# Substitutions in a nanobody against a microsporidian small nuclear ribonucleoprotein

The starting design was a 116-residue nanobody (VHH) modelled against a small nuclear ribonucleoprotein from Microsporidia, possibly one domain of it. Its CDR3 loop lay along a target strand, while its framework met the target's N-terminal loop.

Target sequence: MEVDYSAMYSNFIGKQIKVQICDGSEYKGTSIAIDVYLNISLESAAYYNTANDAVVYYSSLFIKGSYIDHIALENQ

Starting nanobody: QLQLVESGGGLVQAGGSLRLSCTASGSTITMGWFRQGPGKEREFVAVIYWSSGDTYYVDSVKGRFTISRDNAKNTLYLQMNSLKSEDTAVYYCAAVFSDPRTTFYWGKGTRVTVSS

Structure prediction before any mutation:
Amino acid sequence: MEVDYSAMYSNFIGKQIKVQICDGSEYKGTSIAIDVYLNISLESAAYYNTANDAVVYYSSLFIKGSYIDHIALENQ
Amino acid sequence: QLQLVESGGGLVQAGGSLRLSCTASGSTITMGWFRQGPGKEREFVAVIYWSSGDTYYVDSVKGRFTISRDNAKNTLYLQMNSLKSEDTAVYYCAAVFSDPRTTFYWGKGTRVTVSS
């Protein structure tokens, strides 16, 4: 009875992930929560935009699911 | 390149049936369906674990919807019977791919409209 909407996301919670954004940019960080809308809370995140090689770091951030193209597990 | 390609949406009268299809480009661990009705939150509908064939459904569709797969075609189906106006939504295929790395993707969705 514990299988629900999160069955698709459970492999990603608590893991190092890449979050691919629809505009081509991406975040990499530790996922601490993922909700039904695919909104994701990351910690220790790095942001990579499409314009240059600069990386922006966040101690924590929230990503709206509507911006997300896909997510992938990262190697450590 | 990982892809999910959905089809089968359309307009149907209440009490009718539709079958949705979703073809995945790579190896999957799980596949499933979500839906988002007008002005509503996206909700889980059904999931199938690809290797075991185990399935799970949200209570509101049990007995009416059947999720299934064709392993040879890497294709997911949702057979929707006894459709109600409440089933009107955009239906999204979703998959967790295993290769080259574990990756969750959404499809673009296929619209289902159930008329009274």

Numbering is sequential along each chain rather than by an antibody scheme, and residues belong to the binder unless assigned to the target. Thr102 and Phe104 formed backbone hydrogen bonds with target Leu73 and Ile71, respectively. The Phe104 ring sat among target Met8, Tyr9, Phe12, Leu38 and Ile71, and Arg101 formed a salt bridge with target Glu74.

All structures and effects on binding were computational predictions, not measurements. Each variant was compared with the baseline, the best design up to that point.

## Thr102 to Val and Phe104 to Ile

This variant ranked lower than the starting design and could not be placed reliably. Isoleucine may have filled the hydrophobic site less fully than the phenyl ring, although Val102 could also have contributed.

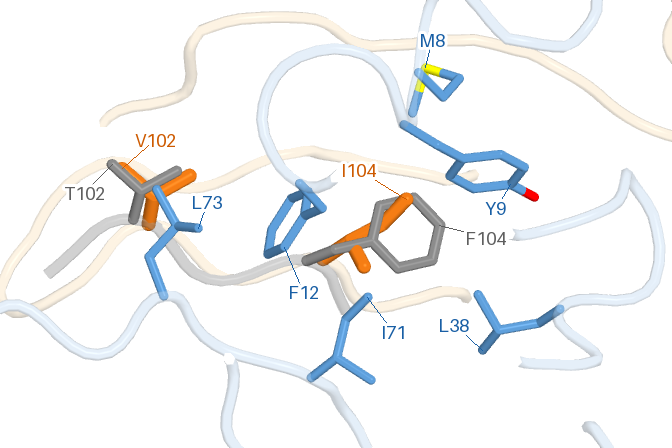
Thr102 to Val and Phe104 to Ile near target Met8, Phe12 and Leu73, with old side chains gray, new ones orange and target residues blue. The close-ups each come from a single predicted structure, whose polar contacts are dashed; the text follows the consensus of the predictions, so the two can differ.

## Thr102 to Ile

Predicted binding was essentially unchanged, and the baseline stayed. Ile102 kept threonine's backbone hydrogen bond and its packing against target Phe12 and Leu73. It also reached target Asn11, while Val47 met target Ala7. The threonine hydroxyl thus seemed dispensable here.

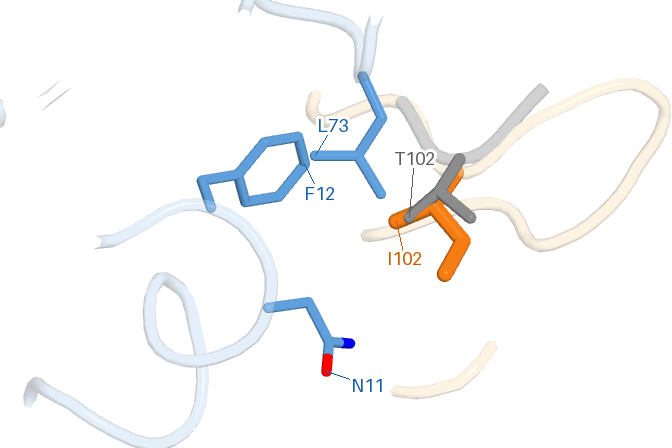
Thr102 to Ile beside target Asn11, Phe12 and Leu73.

## Thr102 to Tyr and Phe104 to Trp

The modelled interaction became far weaker, with no dependable pose. Both original residues touched target Phe12, so enlarging them together may have crowded that surface and disturbed the backbone pairing.

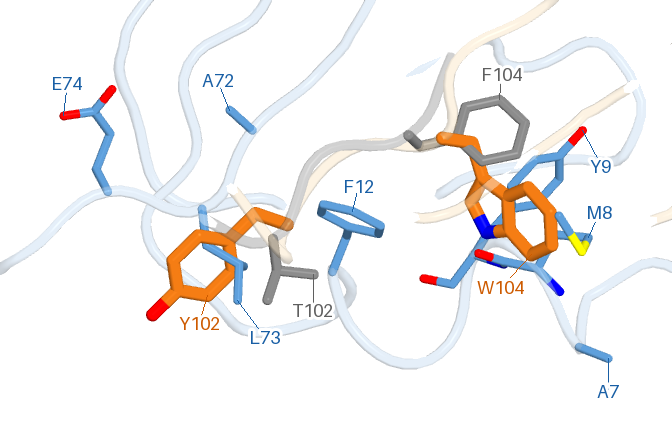
Thr102 to Tyr and Phe104 to Trp, overlaid on the baseline pose near target Met8, Phe12 and Leu73.

## Ala95 to Ile and Phe104 to Asn

This pair gave a much poorer predicted binder, whose placement was uncertain. Polar asparagine would be ill suited to the hydrophobic surroundings of Phe104. Added bulk at Ala95, which had only grazed target Met8, was another possible cause.

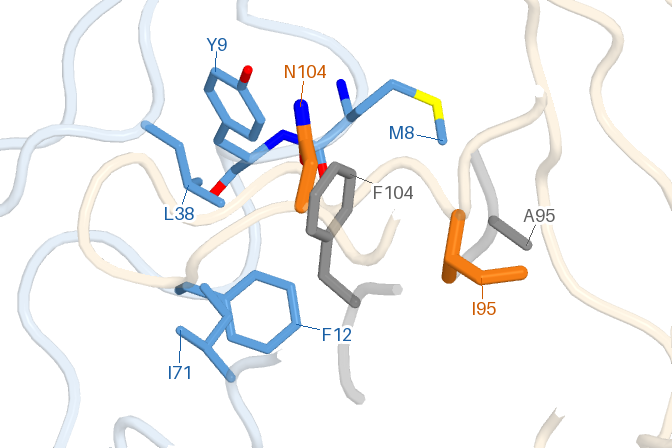
Ala95 to Ile and Phe104 to Asn, overlaid on the baseline pose near target Met8, Tyr9 and Leu38.

## Tyr56 to Ile and Thr103 to Trp

The variant was predicted to bind more weakly, and its contacts could not be assigned. Framework Tyr56 had rested against target Val3, and Thr103 against target His70 and Ala72. Tryptophan may have been too large to lie beside that strand.

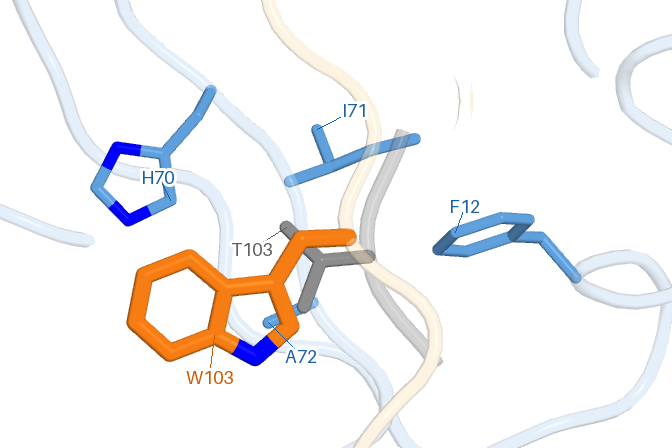
Thr103 to Trp near target His70 and Ala72.

## Val96 to Tyr and Arg101 to Ile

These CDR3 substitutions ranked lower and left the pose in doubt. Isoleucine could not retain the salt bridge to target Glu74, and tyrosine added bulk where valine had met target Met8. Either could explain the loss.

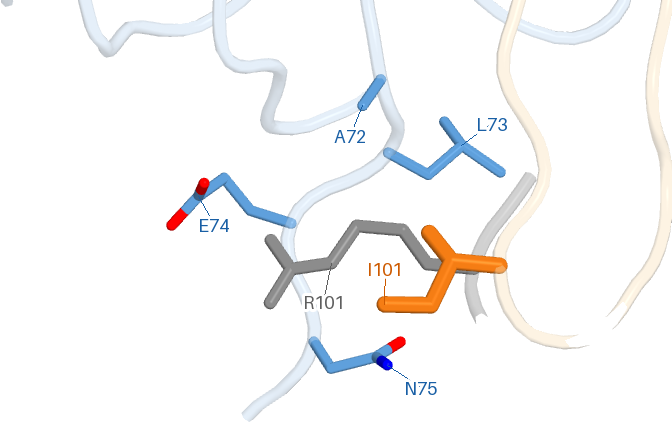
Arg101 to Ile near target Leu73 and Glu74.

## Phe104 to Val and Tyr105 to Thr

Predicted binding weakened, and no reliable arrangement emerged. Two short, branched side chains probably could not replace the rings that had filled the hydrophobic site and lain against target His70.

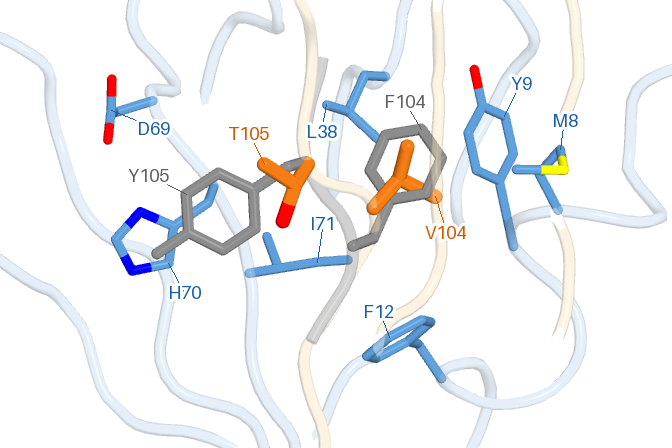
Phe104 to Val and Tyr105 to Thr, overlaid on the baseline pose near target Phe12, His70 and Ile71.

## Thr103 to Ser

This variant ranked higher and became the baseline. Threonine had touched target His70 and Ala72, whereas serine kept only the latter contact. Removing a methyl group may have let CDR3 settle more comfortably against the strand, although the contacts alone did not explain the gain.

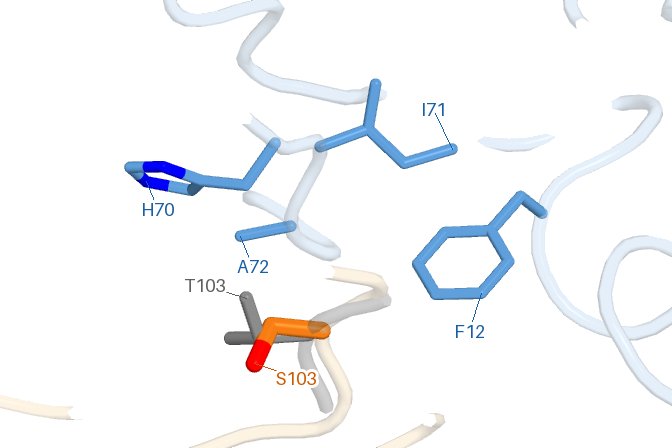
Thr103 to Ser beside target His70 and Ala72.

## Thr30 to Leu and Tyr56 to Asn

The pair ranked about level with the baseline and was not kept. In CDR1, Leu30 packed against target Met8, which threonine had only brushed. Tyr56 had no consistent contact in this baseline, and Asn56 merely skimmed target Glu2, Val3 and Asp4.

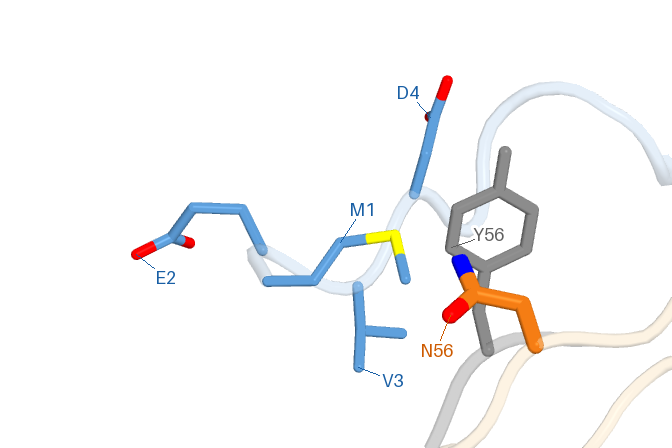
Tyr56 to Asn near target Glu2, Val3 and Asp4.

## Ala95 to Met and Tyr105 to Thr

A far poorer predicted binder resulted, with no trustworthy pose. Methionine may have overfilled alanine's position near target Met8, while threonine removed the ring near target His70. Their effects could not be separated.

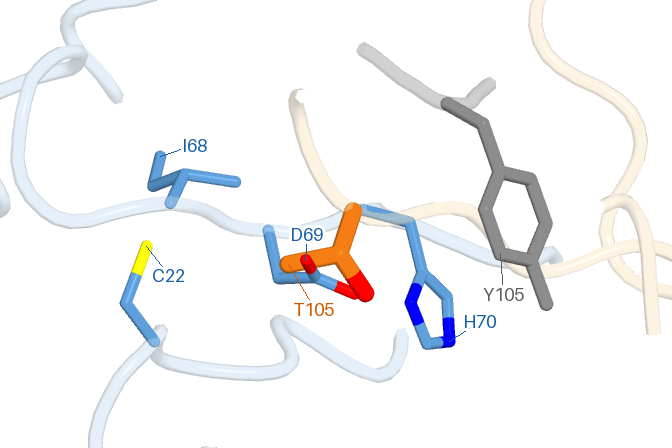
Tyr105 to Thr, overlaid on the baseline pose near target Asp69 and His70.

## Arg101 to Tyr and Ser103 to Trp

This variant ranked far lower, and its orientation was unresolved. Arg101 had bonded to the backbone of target Leu73 and paired with target Glu74. Loss of its charge and crowding by tryptophan at target Ala72 were both plausible causes.

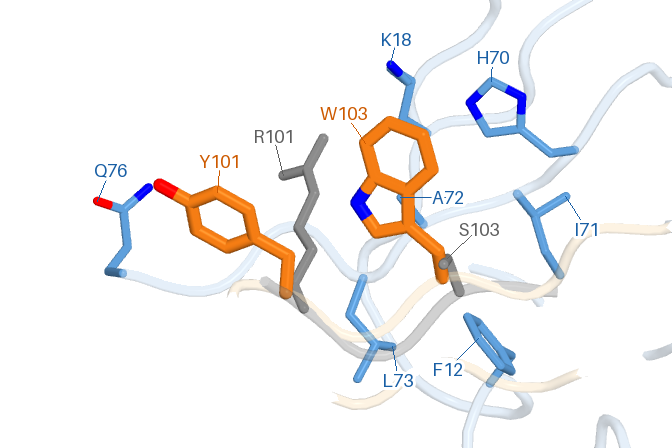
Arg101 to Tyr and Ser103 to Trp near target His70, Ala72 and Leu73.

## Thr30 to Arg and Arg101 to Lys

The variant was predicted to bind more tightly, and both substitutions were carried forward. Where threonine had made only glancing contact, Arg30 packed against target Met8 and hydrogen-bonded to target Asn11 and the backbone of target Ala7 and Met8. Lys101 lost arginine's bonds, only brushing target Leu73, Glu74 and Gln76. Elsewhere, Thr102 gained contact with target Asn11, and Tyr49 lost contact with target Ala7. The new bonds offered a possible explanation, but neither substitution was tested alone.

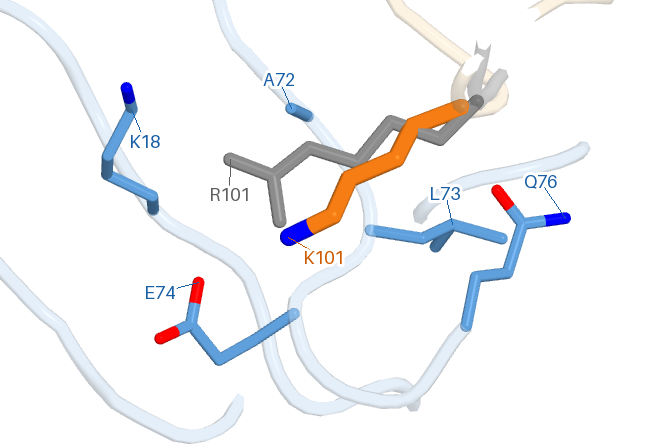
Arg101 to Lys near target Leu73, Glu74 and Gln76.

## Thr28 to Ile and Val47 to Asp

The modelled interaction became stronger, making this the new baseline. Neither residue at position 28 held a steady target contact, and framework Asp47 only grazed target Tyr5 and Met8, where valine had packed against the methionine. Ala94 gained packing with target Met8, and Trp106 with target Ile68. However, Arg30 lost its hydrogen bonds to target Met8 and Asn11, and Thr102 also left that asparagine. The interface may have resettled, but the contacts gave no clear explanation.

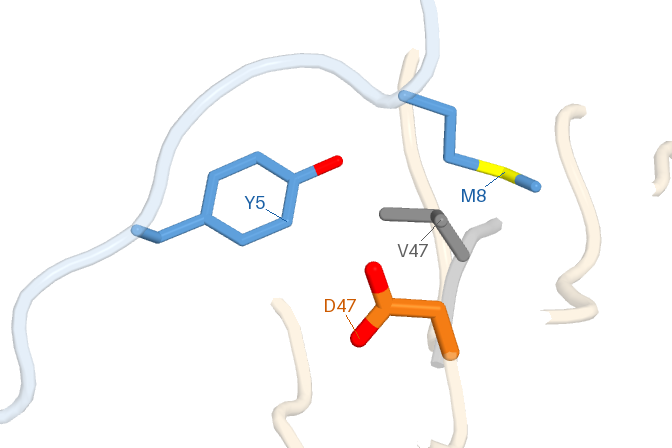
Val47 to Asp near target Tyr5 and Met8.

## Tyr56 to Leu

Leucine made a poorer predicted binder. Tyr56 had lain against target Tyr5 in this baseline, whereas Leu56 met target Val3, and Trp106 lost target Ile68. Packing between the two aromatic rings may have helped to seat the framework.

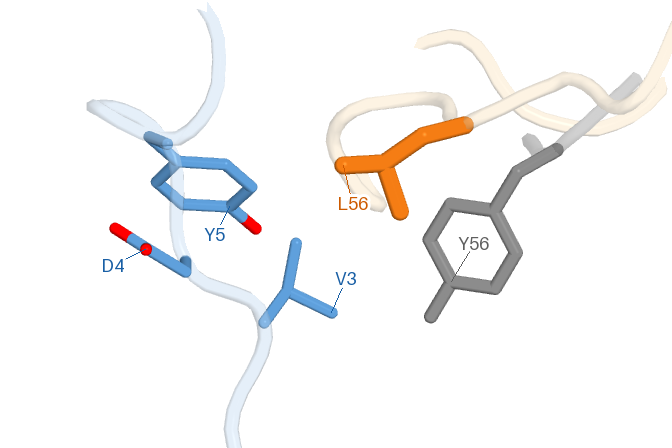
Tyr56 to Leu beside target Val3 and Tyr5.

## Gly32 to Trp

This substitution ranked lower. Trp32 packed against target Met8, which glycine had scarcely reached, but Ala94 and Val96 lost their contacts with it. Phe44 shifted from target Tyr5 to target Val3, while Phe34 gained target Tyr5 and Trp106 gained target Met8. The large ring apparently displaced a better packing arrangement.

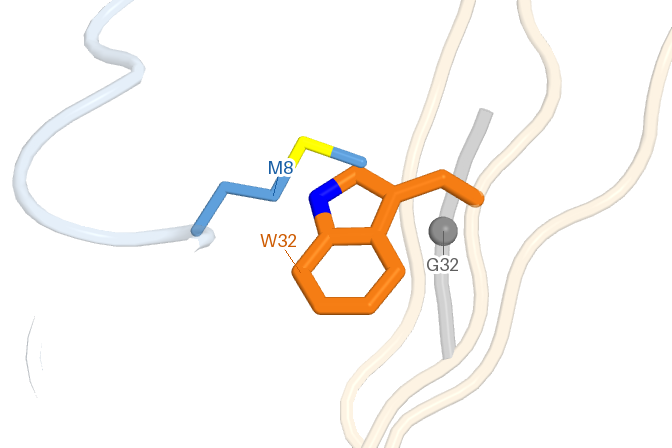
Gly32 to Trp beside target Met8.

## Thr102 to Asn and Phe104 to Asn

Predicted binding fell sharply, and the variant could not be positioned with confidence. Thr102 had hydrogen-bonded to target Leu73 and Gln76. Those bonds may have suffered, and an amide again seemed a poor replacement for the ring in the hydrophobic site.

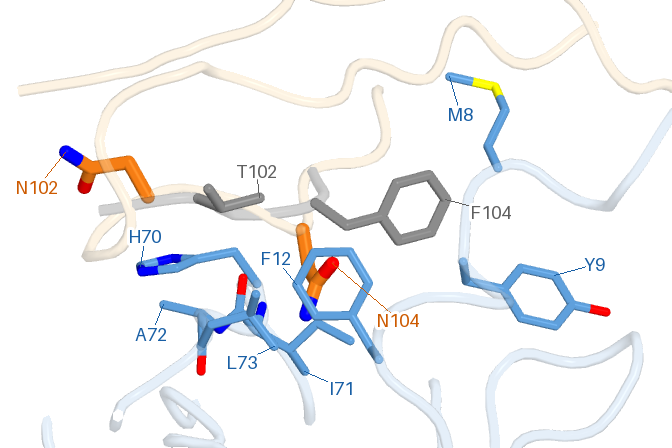
Thr102 to Asn and Phe104 to Asn, overlaid on the baseline pose near target Phe12, Ile71 and Leu73.

## Tyr56 to Pro and Lys101 to Asp

The modelled interaction weakened. Lys101 had formed a salt bridge with target Glu74 in this baseline, whereas Asp101 hydrogen-bonded to target Asn75. Pro56 lost the packing against target Tyr5. Both charge repulsion and the missing ring could have contributed.

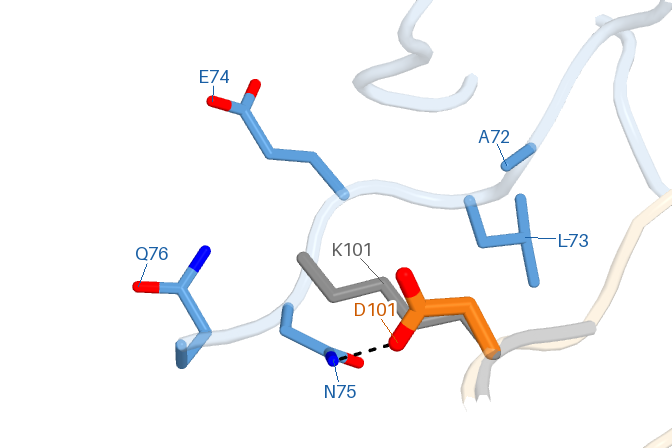
Lys101 to Asp near target Glu74 and Asn75.

## Asp47 to Gly and Val96 to Ile

This pair ranked below the baseline. Gly47 gave up aspartate's light contacts with target Tyr5 and Met8, while Ile96 met target Met8 as valine had. These small differences did not readily account for the result.

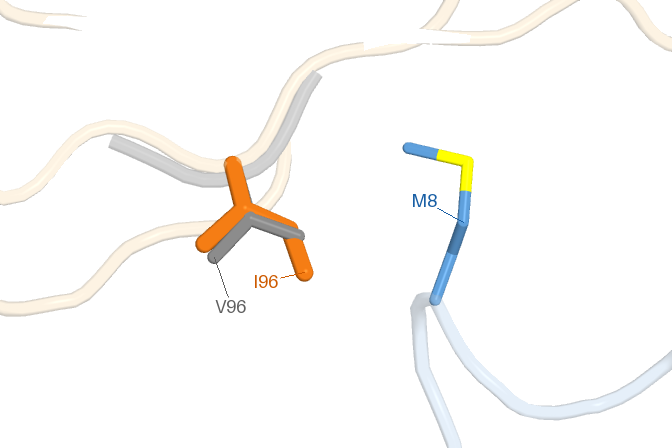
Val96 to Ile beside target Met8.

## Ser103 to Arg

The arginine variant was predicted to bind far more weakly. Both side chains touched target Ala72, so a lost contact was not the evident cause. A preference for a small residue would fit this result, serine's advantage over threonine and both Trp103 variants, although charge may also have mattered.

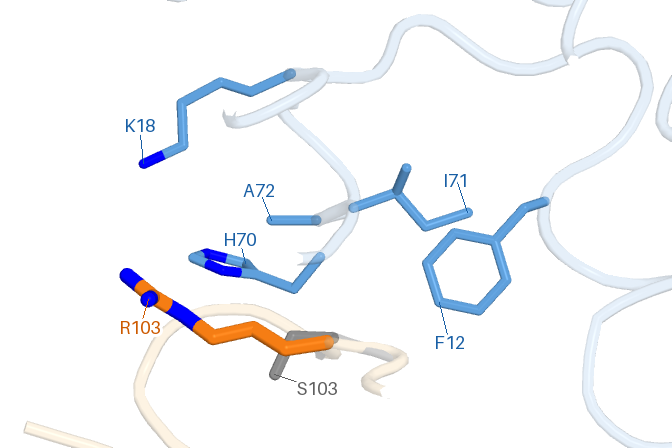
Ser103 to Arg near target Lys18, His70 and Ala72.

## The design with Ile28, Arg30, Asp47, Lys101 and Ser103

The best design combined Thr28 to Ile, Thr30 to Arg, Val47 to Asp, Arg101 to Lys and Thr103 to Ser. It ranked far higher than the start, and its interface was predicted with moderate confidence.

Final nanobody: QLQLVESGGGLVQAGGSLRLSCTASGSIIRMGWFRQGPGKEREFVADIYWSSGDTYYVDSVKGRFTISRDNAKNTLYLQMNSLKSEDTAVYYCAAVFSDPKTSFYWGKGTRVTVSS

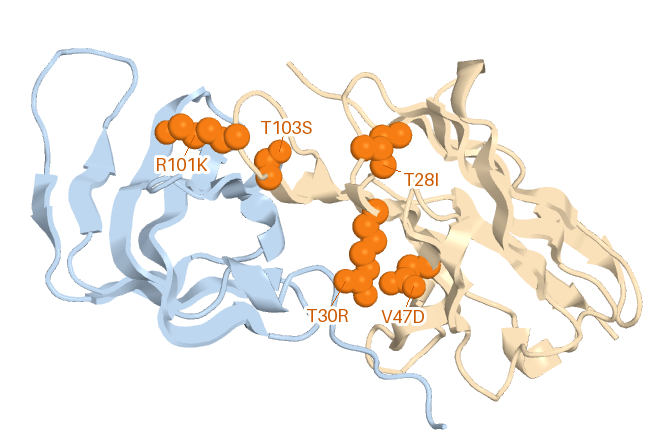
The final complex, with the target pale blue, the binder pale orange and side chains that differ from the start as orange spheres.

The predictions favored a CDR3 paired through its backbone with target Ile71 and Leu73, with phenylalanine at 104 filling the hydrophobic site. Every variant replacing that ring ranked lower, although each carried a second substitution. Position 103 did best with a small serine, and 102 accepted threonine or isoleucine. The better designs kept a positive residue at 101 near target Glu74, with Tyr105 against target His70 and Trp106 against target Leu38.

Around target Met8, the favored arrangement combined Arg30, Phe34, Ala94 and Val96 with small residues at 32 and 95, while Phe44 and Tyr56 covered target Tyr5. Arg30 with Lys101, and Ile28 with Asp47, were supported only as pairs. The predictions argued most directly against arginine at 103, tryptophan at 32 and leucine at 56 and, from paired substitutions, against tryptophan at 103, replacing Phe104 or Tyr105, or removing the positive charge at 101.